The target is a bacterial OmpA family protein: MNGYATRLKFISKTAVVLFAALMMTSCATTTQVVLLPDKEDKVSVLEVTDTEGKKTQRLDQAWQSVKTSPLTGALGAPKVMDEKEVRAMFQHALAAQPPQPAVYILIFGSGRTSPTEDSLKLIPGILEAIKTRNSKNILVVGHTDTIGPAWYNLNLSLKRAKNVADILIEKGVPSENIEITSYGKEYPLVKRPDGVAEPKNRRVEITVR

The starting antibody Fv, numbered sequentially along each chain: VH: DVQLQESGPSLVKPSQTLSLTCSVTGDSITRFLLSWIRKFPGNRLEYMGYVDTDGESDYNPSLKSRISITRDTSKNQYYLDLNSVTTEDTATYYCANLVNPYWGQGTLVTVSA VL: DIVLTQSPATLSVTPGNSVSLSCRASQSIDNNLHWYQQKSHESPRLLIKYASQRFSGIPSRFRGRGRGTRFRLSINSVETEDFGMYFCQQNFDDLYTFGGGTKLEIK

Backbone model:
Amino acid sequence: MNGYATRLKFISKTAVVLFAALMMTSCATTTQVVLLPDKEDKVSVLEVTDTEGKKTQRLDQAWQSVKTSPLTGALGAPKVMDEKEVRAMFQHALAAQPPQPAVYILIFGSGRTSPTEDSLKLIPGILEAIKTRNSKNILVVGHTDTIGPAWYNLNLSLKRAKNVADILIEKGVPSENIEITSYGKEYPLVKRPDGVAEPKNRRVEITVR
Amino acid sequence: DVQLQESGPSLVKPSQTLSLTCSVTGDSITRFLLSWIRKFPGNRLEYMGYVDTDGESDYNPSLKSRISITRDTSKNQYYLDLNSVTTEDTATYYCANLVNPYWGQGTLVTVSA
Amino acid sequence: DIVLTQSPATLSVTPGNSVSLSCRASQSIDNNLHWYQQKSHESPRLLIKYASQRFSGIPSRFRGRGRGTRFRLSINSVETEDFGMYFCQQNFDDLYTFGGGTKLEIK
Repeated sequence: MNGYATRLKFISKTAVVLFAALMMTSCATTTQVVLLPDKEDKVSVLEVTDTEGKKTQRLDQAWQSVKTSPLTGALGAPKVMDEKEVRAMFQHALAAQPPQPAVYILIFGSGRTSPTEDSLKLIPGILEAIKTRNSKNILVVGHTDTIGPAWYNLNLSLKRAKNVADILIEKGVPSENIEITSYGKEYPLVKRPDGVAEPKNRRVEITVR
Repeated sequence: DVQLQESGPSLVKPSQTLSLTCSVTGDSITRFLLSWIRKFPGNRLEYMGYVDTDGESDYNPSLKSRISITRDTSKNQYYLDLNSVTTEDTATYYCANLVNPYWGQGTLVTVSA
Repeated sequence: DIVLTQSPATLSVTPGNSVSLSCRASQSIDNNLHWYQQKSHESPRLLIKYASQRFSGIPSRFRGRGRGTRFRLSINSVETEDFGMYFCQQNFDDLYTFGGGTKLEIK
């Protein structure tokens, strides 16, 4: 095989990386690496180095790609590819990826321990996601805004998470599949000064794996 | 040094509306959840309801048909209105933040003809 | 409604002795039980939050314990300033309730 291996180095946040080796009738191998954005169109930084460590290319834009020369195995310059072309080129690898975790957010009124009526409308969809995925790993995380002391909010966030978990259990989710965690006001979705109310932070996050 | 102080009439006639004010000093009520609690003659305490940081109120179901808890952030005050009172509403009324907590001094309201 | 039943209704004690007060919930409330003291002509004062955690500035002679439906407040070596009413309060659901109180009085 006249191909070559490429090493990957992650510098920051989560990235989805596709790696393909194309076999040519002349026994030459081309390797191509493409940086994918996450669901929120965010990307990490990816460094791609050839097997001899002599050339490194930096990918920091969505759909940015490098590939090796079929003649020399050397890394070419980065290029931003069209999303449609990337999906067509890597369709089998993309289809084989495990599903991304589904994340749901239930909102609470100030000081309240039960979700709002609008948030409760999400429960059927969450249950369907659990069933469809045959999930055995459901994480329920409670949060608050910054109103009140940390000890109050730690207990409020825990109660919120337990109440949401109880709703899922009542609807048939085995309790052994649910993990409960709470962080009080320490991990806001929207950053606010201490003591400033924020409805979006009064929440329970449910992650279905 | 947050302080809560109840004010209002000490005597209300049956069938009238009991109206009380809670004045807050030392902090802005935009940072507060405020509850009203009353203590009956025999030392029994009853949670009446609260108003949250968004200005939304929630009430004890036993009082829901005749109670209103509101606020005015520009005056830094909370208000309790209890309609159609009877002698059974005679109590000491407290405003309180049950989070920190902070309690007012309480005000005795007698309902008597 | 979650009913909190306190006993005894009155507890007479000589200063220096220790006492224990009881609060029973009509259903499990986990650790969502708080203890207040109220002396004559004063506002209620938080002593113990979440069953066992002393509030800031509360002397170590006050101790809480319990979980579920049965809770106790202990006062080791009662002092003269400890006499008054003691209430338990739950915040397990959004309709908060109080116990009927225990009067701690000098023997």

All structures and outcomes here are computed predictions, plausible but not verified by measurement.

## Candidate 1: heavy-chain Arg31Gly

Heavy-chain Arg31 hydrogen-bonds to the backbone of target Gly195. If Arg31Gly were made, binding would probably be severely compromised. No reliable binding arrangement emerges, which suggests that the arginine anchors its loop, or that glycine makes the loop too flexible.

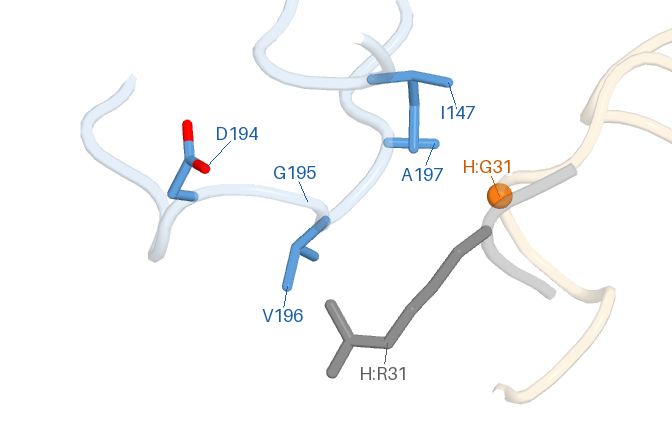
Heavy-chain Arg31Gly laid onto the parent's pose near target Ile147 and Asp194 to Ala197, with the old side chain gray, the new residue orange and the target blue. Only one of the repeated predictions is pictured each time, with dashes for its possible hydrogen bonds; some don't hold up in repeat predictions, and the text doesn't count them.

## Candidate 2: heavy-chain Leu33Gly

Heavy-chain Leu33 rests against target Ser110. With Leu33Gly, predicted binding comes out about equal to the parent's, and the change is not kept. Glycine makes no lasting contact, so the leucine's packing probably contributes little.

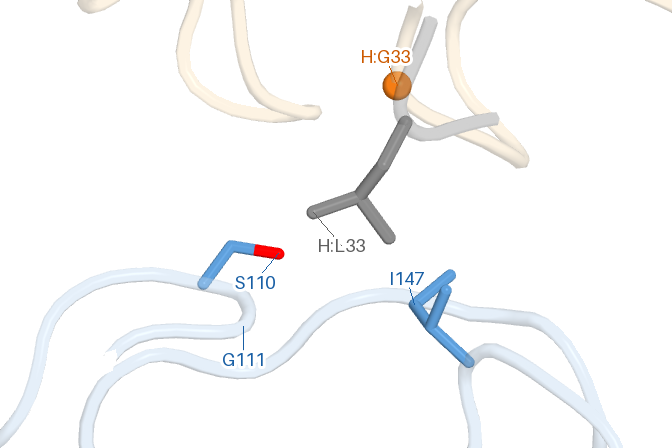
Heavy-chain Leu33Gly beside target Ser110, Gly111 and Ile147.

## Candidate 3: heavy-chain Asp52Asn

Heavy-chain Asp52 also lies against target Ser110. The model suggests that Asp52Asn lowers affinity. Asparagine adds a hydrogen bond to that serine's backbone, but heavy-chain Leu33 loses the serine, and heavy-chain Tyr50 and Asp58 stop packing against target Arg112. The negative charge may help position that arginine.

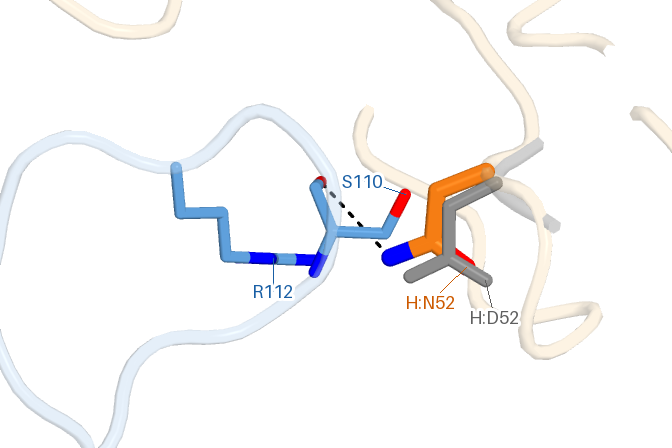
Heavy-chain Asp52Asn beside target Ser110 and Arg112.

## Candidate 4: light-chain Asp94Tyr

Light-chain Asp94 touches target Arg112 and hydrogen-bonds to the backbone and side chain of target Thr113. Asp94Tyr is flagged for a large drop in predicted affinity. The antibody docks differently, with the tyrosine against target Trp151. A bulky ring probably cannot reproduce the small carboxylate's paired bonds.

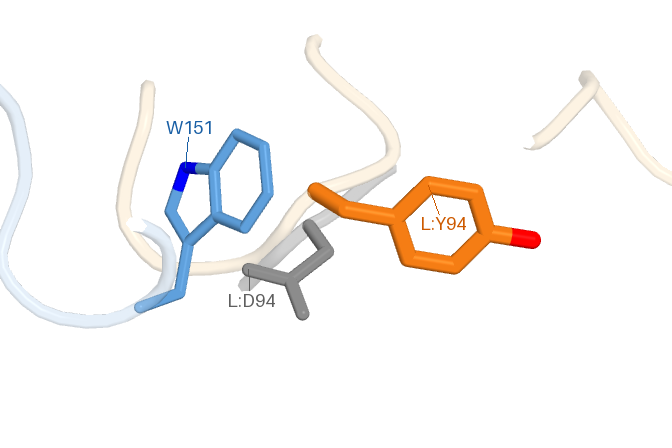
Light-chain Asp94Tyr near target Trp151, with the parent laid onto the new pose.

## Candidate 5: heavy-chain Asp54Val and Asp58Tyr

Heavy-chain Asp54 and Asp58 form salt bridges with target Arg202 and Arg112, respectively. The computed effect of Asp54Val with Asp58Tyr is strongly unfavorable. The model finds no dependable pose. Removing two acids from a basic surface is the likely cause, though their shares cannot be separated.

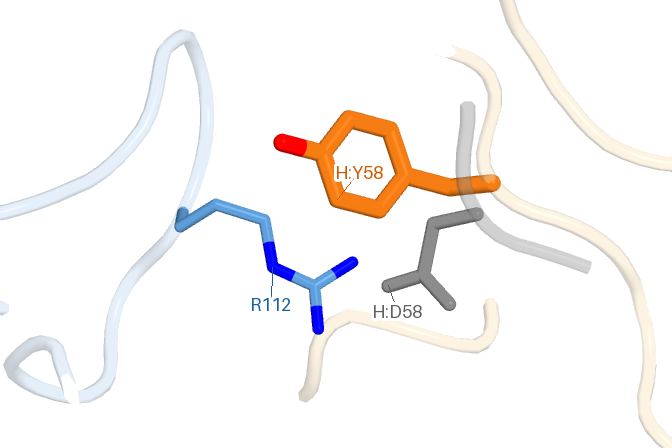
Heavy-chain Asp58Tyr beside target Arg112.

## Candidate 6: heavy-chain Leu33Met and light-chain Asp30Leu

Heavy-chain Leu33 meets target Ser110, while light-chain Asp30 forms a salt bridge with target Lys162. If both changes were made, binding would probably suffer badly. Both new side chains only graze the target. Light-chain Asn91 gains a backbone hydrogen bond to target Lys159, but light-chain Phe92 stops packing there, and light-chain Asp94 loses its bond to the backbone of target Thr113. The missing salt bridge is a plausible cause, but methionine may contribute.

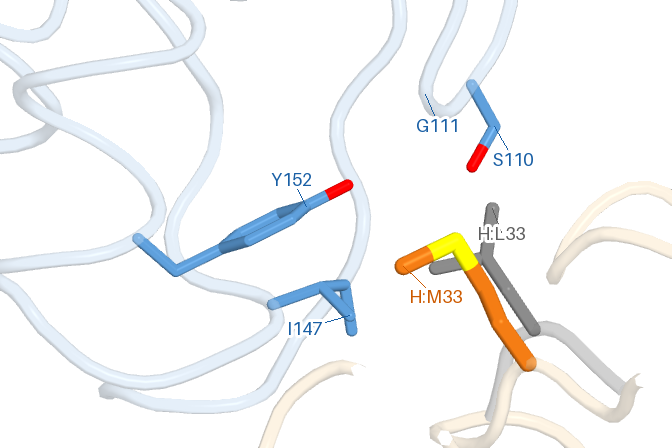
Heavy-chain Leu33Met among target Ser110, Gly111, Ile147 and Tyr152.

## Candidate 7: light-chain Asp30Glu

This change lengthens the acid paired with target Lys162. With Asp30Glu, modelled binding comes out level with the parent's, and aspartate stays. The salt bridge survives, suggesting that charge matters more than reach here.

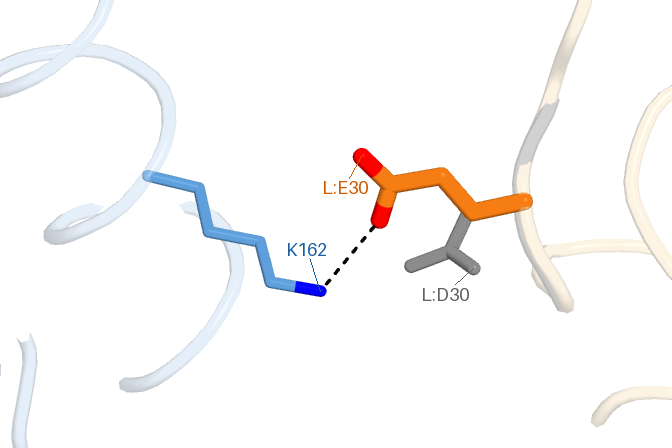
Light-chain Asp30Glu beside target Lys162.

## Candidate 8: heavy-chain Thr53Asn

Heavy-chain Thr53 hydrogen-bonds to target Ser110 and sits against target Ile147. The model suggests that Thr53Asn leaves affinity far lower. Asparagine keeps the bond but loses the isoleucine. Although heavy-chain Asp52 gains a salt bridge to target Arg112, heavy-chain Arg31 loses its hydrogen bond, and heavy-chain Leu33 and Asp58 lose packing. Threonine's methyl group probably helps seat this region.

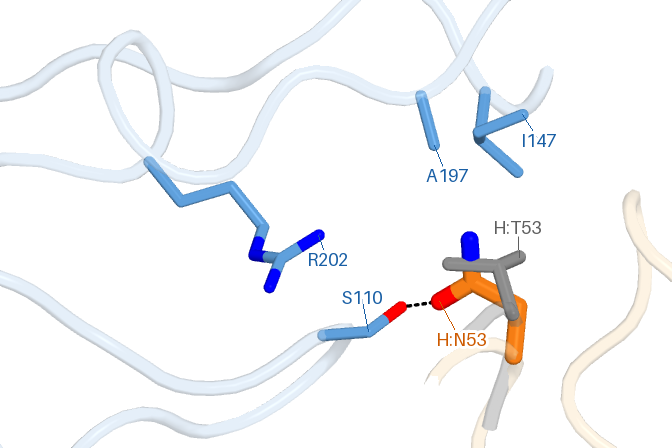
Heavy-chain Thr53Asn among target Ser110, Ile147, Ala197 and Arg202.

## Candidate 9: light-chain Asn32Tyr

Light-chain Asn32 only brushes target Lys159. Asn32Tyr registers a rise in predicted affinity and becomes the parent. Tyrosine lies against target Asn155 and Lys159 and hydrogen-bonds to the former's backbone. Its ring likely spans a gap to the helix that asparagine leaves open.

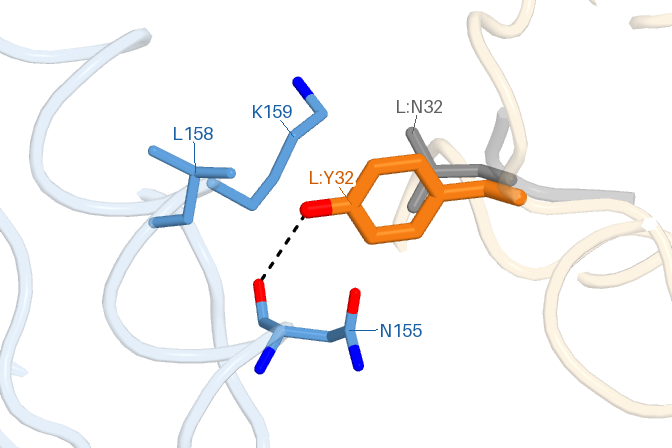
Light-chain Asn32Tyr beside target Asn155, Leu158 and Lys159.

## Candidate 10: light-chain Phe92Gln

Light-chain Phe92 leans on target Lys159. The expected effect of Phe92Gln on binding is unfavorable. Glutamine hydrogen-bonds to the lysine instead, while light-chain Tyr32 loses its packing against target Asn155 and heavy-chain Asp58 loses its salt bridge. A ring along the lysine's hydrocarbon stem seems worth more than the polar contact.

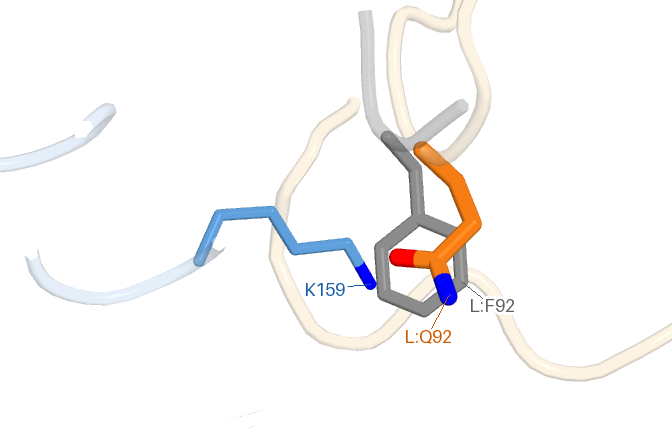
Light-chain Phe92Gln beside target Lys159.

## Candidate 11: light-chain Tyr50Trp

Light-chain Tyr50 nestles against target Trp151 and Asn155. If Tyr50Trp were made, binding would probably be much weaker. The complex can no longer be placed with confidence, so contacts offer no explanation, though the larger ring may not fit.

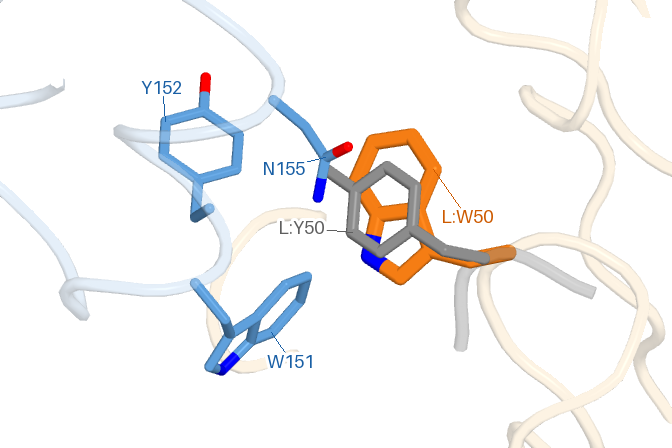
Light-chain Tyr50Trp beside target Trp151, Tyr152 and Asn155.

## Candidate 12: heavy-chain Leu33His and light-chain Tyr50Thr

The leucine contacts target Ser110, and the tyrosine target Trp151 and Asn155. With both changes, predicted binding comes out weaker than the parent's. Histidine only skims target Ser110 and Gly111, while threonine retains both of tyrosine's partners. Threonine may cover them less fully, or histidine may fit poorly, but neither change is tested alone.

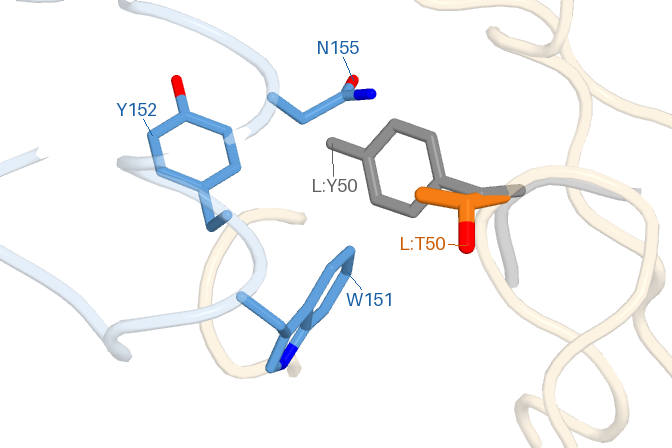
Light-chain Tyr50Thr beside target Trp151, Tyr152 and Asn155.

## Candidate 13: light-chain Gln53Asp

Light-chain Gln53 has no consistent contact with the target. The model suggests that Gln53Asp leaves affinity higher, and the change is carried forward. Aspartate has no such contact either, so contacts do not explain the gain. Longer-range attraction to the basic site is one possibility.

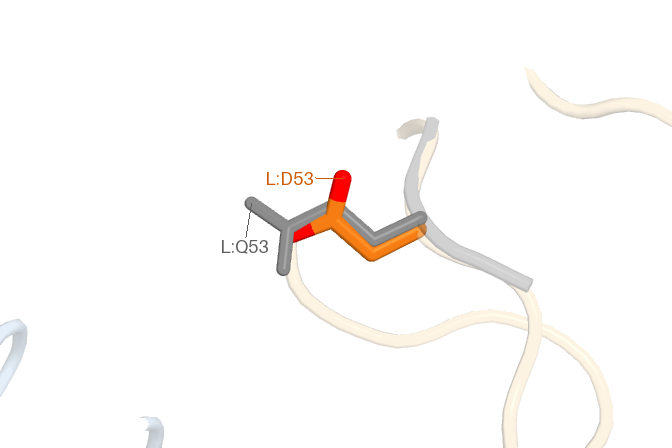
Light-chain Gln53Asp, with no target residue close enough to draw.

## Candidate 14: heavy-chain Tyr50Val and Asn100Asp

Heavy-chain Tyr50 hydrogen-bonds to the backbone of target Ser110 and presses on target Arg112, while heavy-chain Asn100 scarcely reaches target Pro149 and Trp151. The pair of changes is marked by higher predicted affinity, and both enter the parent. Valine gives up tyrosine's contacts and the new aspartate remains peripheral, but heavy-chain Asp52 gains a salt bridge with target Arg112. Removing the ring may let those charges meet, or the added acid may help. Neither change can be credited alone.

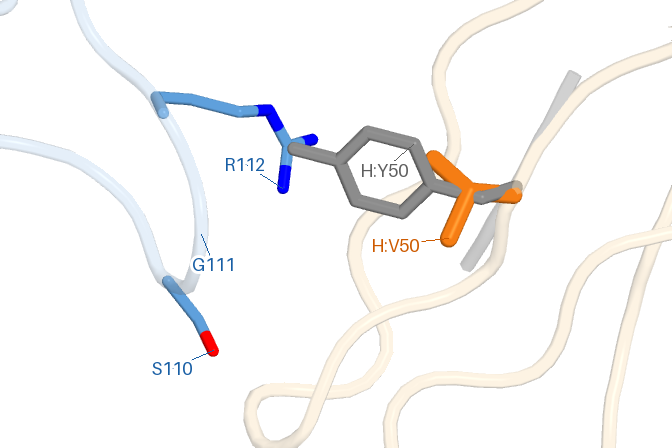
Heavy-chain Tyr50Val beside target Ser110, Gly111 and Arg112.

## Candidate 15: heavy-chain Asp52Asn

Heavy-chain Asp52 now touches target Ser110 and Arg112 and forms a salt bridge with the latter. The computed effect of Asp52Asn is unfavorable in this parent too. Asparagine keeps only the serine contact, and the arginine pairs with light-chain Asp94. Both tests of this change point to a preference for negative charge here.

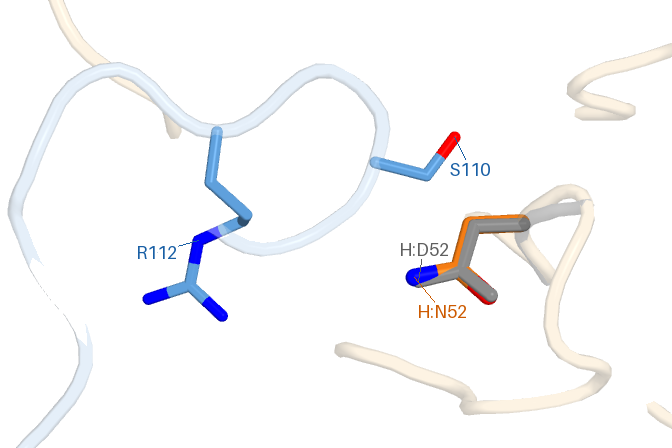
Heavy-chain Asp52Asn beside target Ser110 and Arg112.

## Candidate 16: light-chain Tyr32Lys

Light-chain Tyr32 now packs against target Asn155 and Lys159 and hydrogen-bonds to both backbones. If Tyr32Lys were made, binding would probably fall sharply. Lysine hardly meets either residue, and easing a like-charge approach between light-chain Arg67 and target Lys162 does not compensate. Lost ring packing and a positive charge beside target Lys159 are the likely costs.

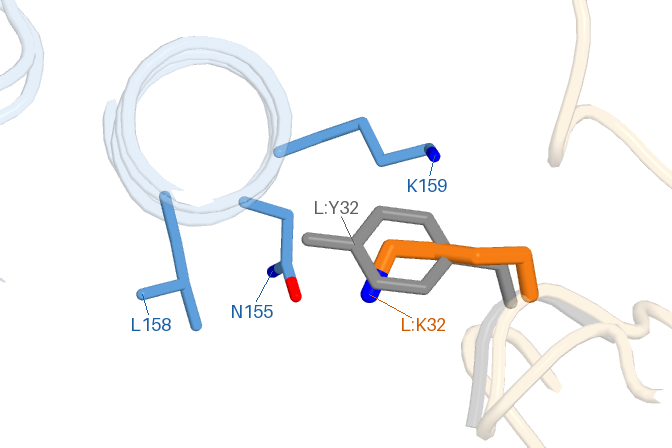
Light-chain Tyr32Lys beside target Asn155, Leu158 and Lys159.

## What the predictions favor

The best design is candidate 14, predicted to bind far better than the start, with a confidently modelled interface. It carries heavy-chain Tyr50Val and Asn100Asp and light-chain Asn32Tyr and Gln53Asp.

Its sequence is: VH: DVQLQESGPSLVKPSQTLSLTCSVTGDSITRFLLSWIRKFPGNRLEYMGVVDTDGESDYNPSLKSRISITRDTSKNQYYLDLNSVTTEDTATYYCANLVDPYWGQGTLVTVSA VL: DIVLTQSPATLSVTPGNSVSLSCRASQSIDNYLHWYQQKSHESPRLLIKYASDRFSGIPSRFRGRGRGTRFRLSINSVETEDFGMYFCQQNFDDLYTFGGGTKLEIK

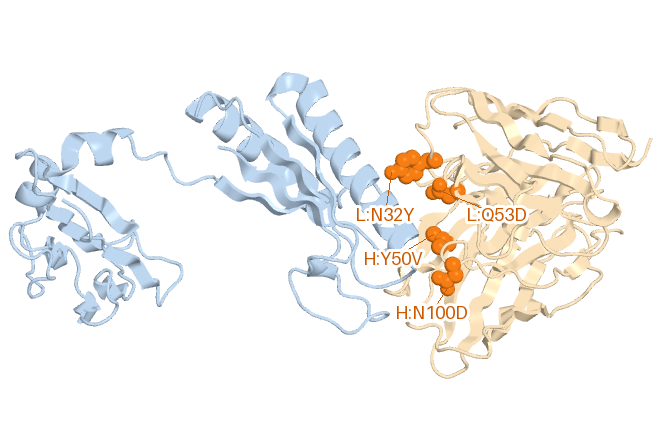
The final complex, with the target pale blue, the binder pale orange and side chains that differ from the start as orange spheres.

The predictions favor acids facing the target's basic residues: heavy-chain Asp52 and Asp58 at target Arg112, heavy-chain Asp54 at target Arg202, and either acid at light-chain position 30 opposite target Lys162. Along the target's loops, they also favor keeping the hydrogen bonds of heavy-chain Arg31, heavy-chain Thr53 and light-chain Asp94.

Against the target helix from Trp151 to Lys159, they favor aromatic rings, namely light-chain Tyr32, Tyr50 and Phe92. Heavy-chain Leu33 appears dispensable, and heavy-chain position 50 can be small, at least alongside Asn100Asp.

The changes to avoid are neutralizing interface acids, enlarging light-chain Tyr50 to tryptophan, and placing lysine at light-chain position 32. An added hydrogen bond is not expected to help if it costs existing packing or charge pairing.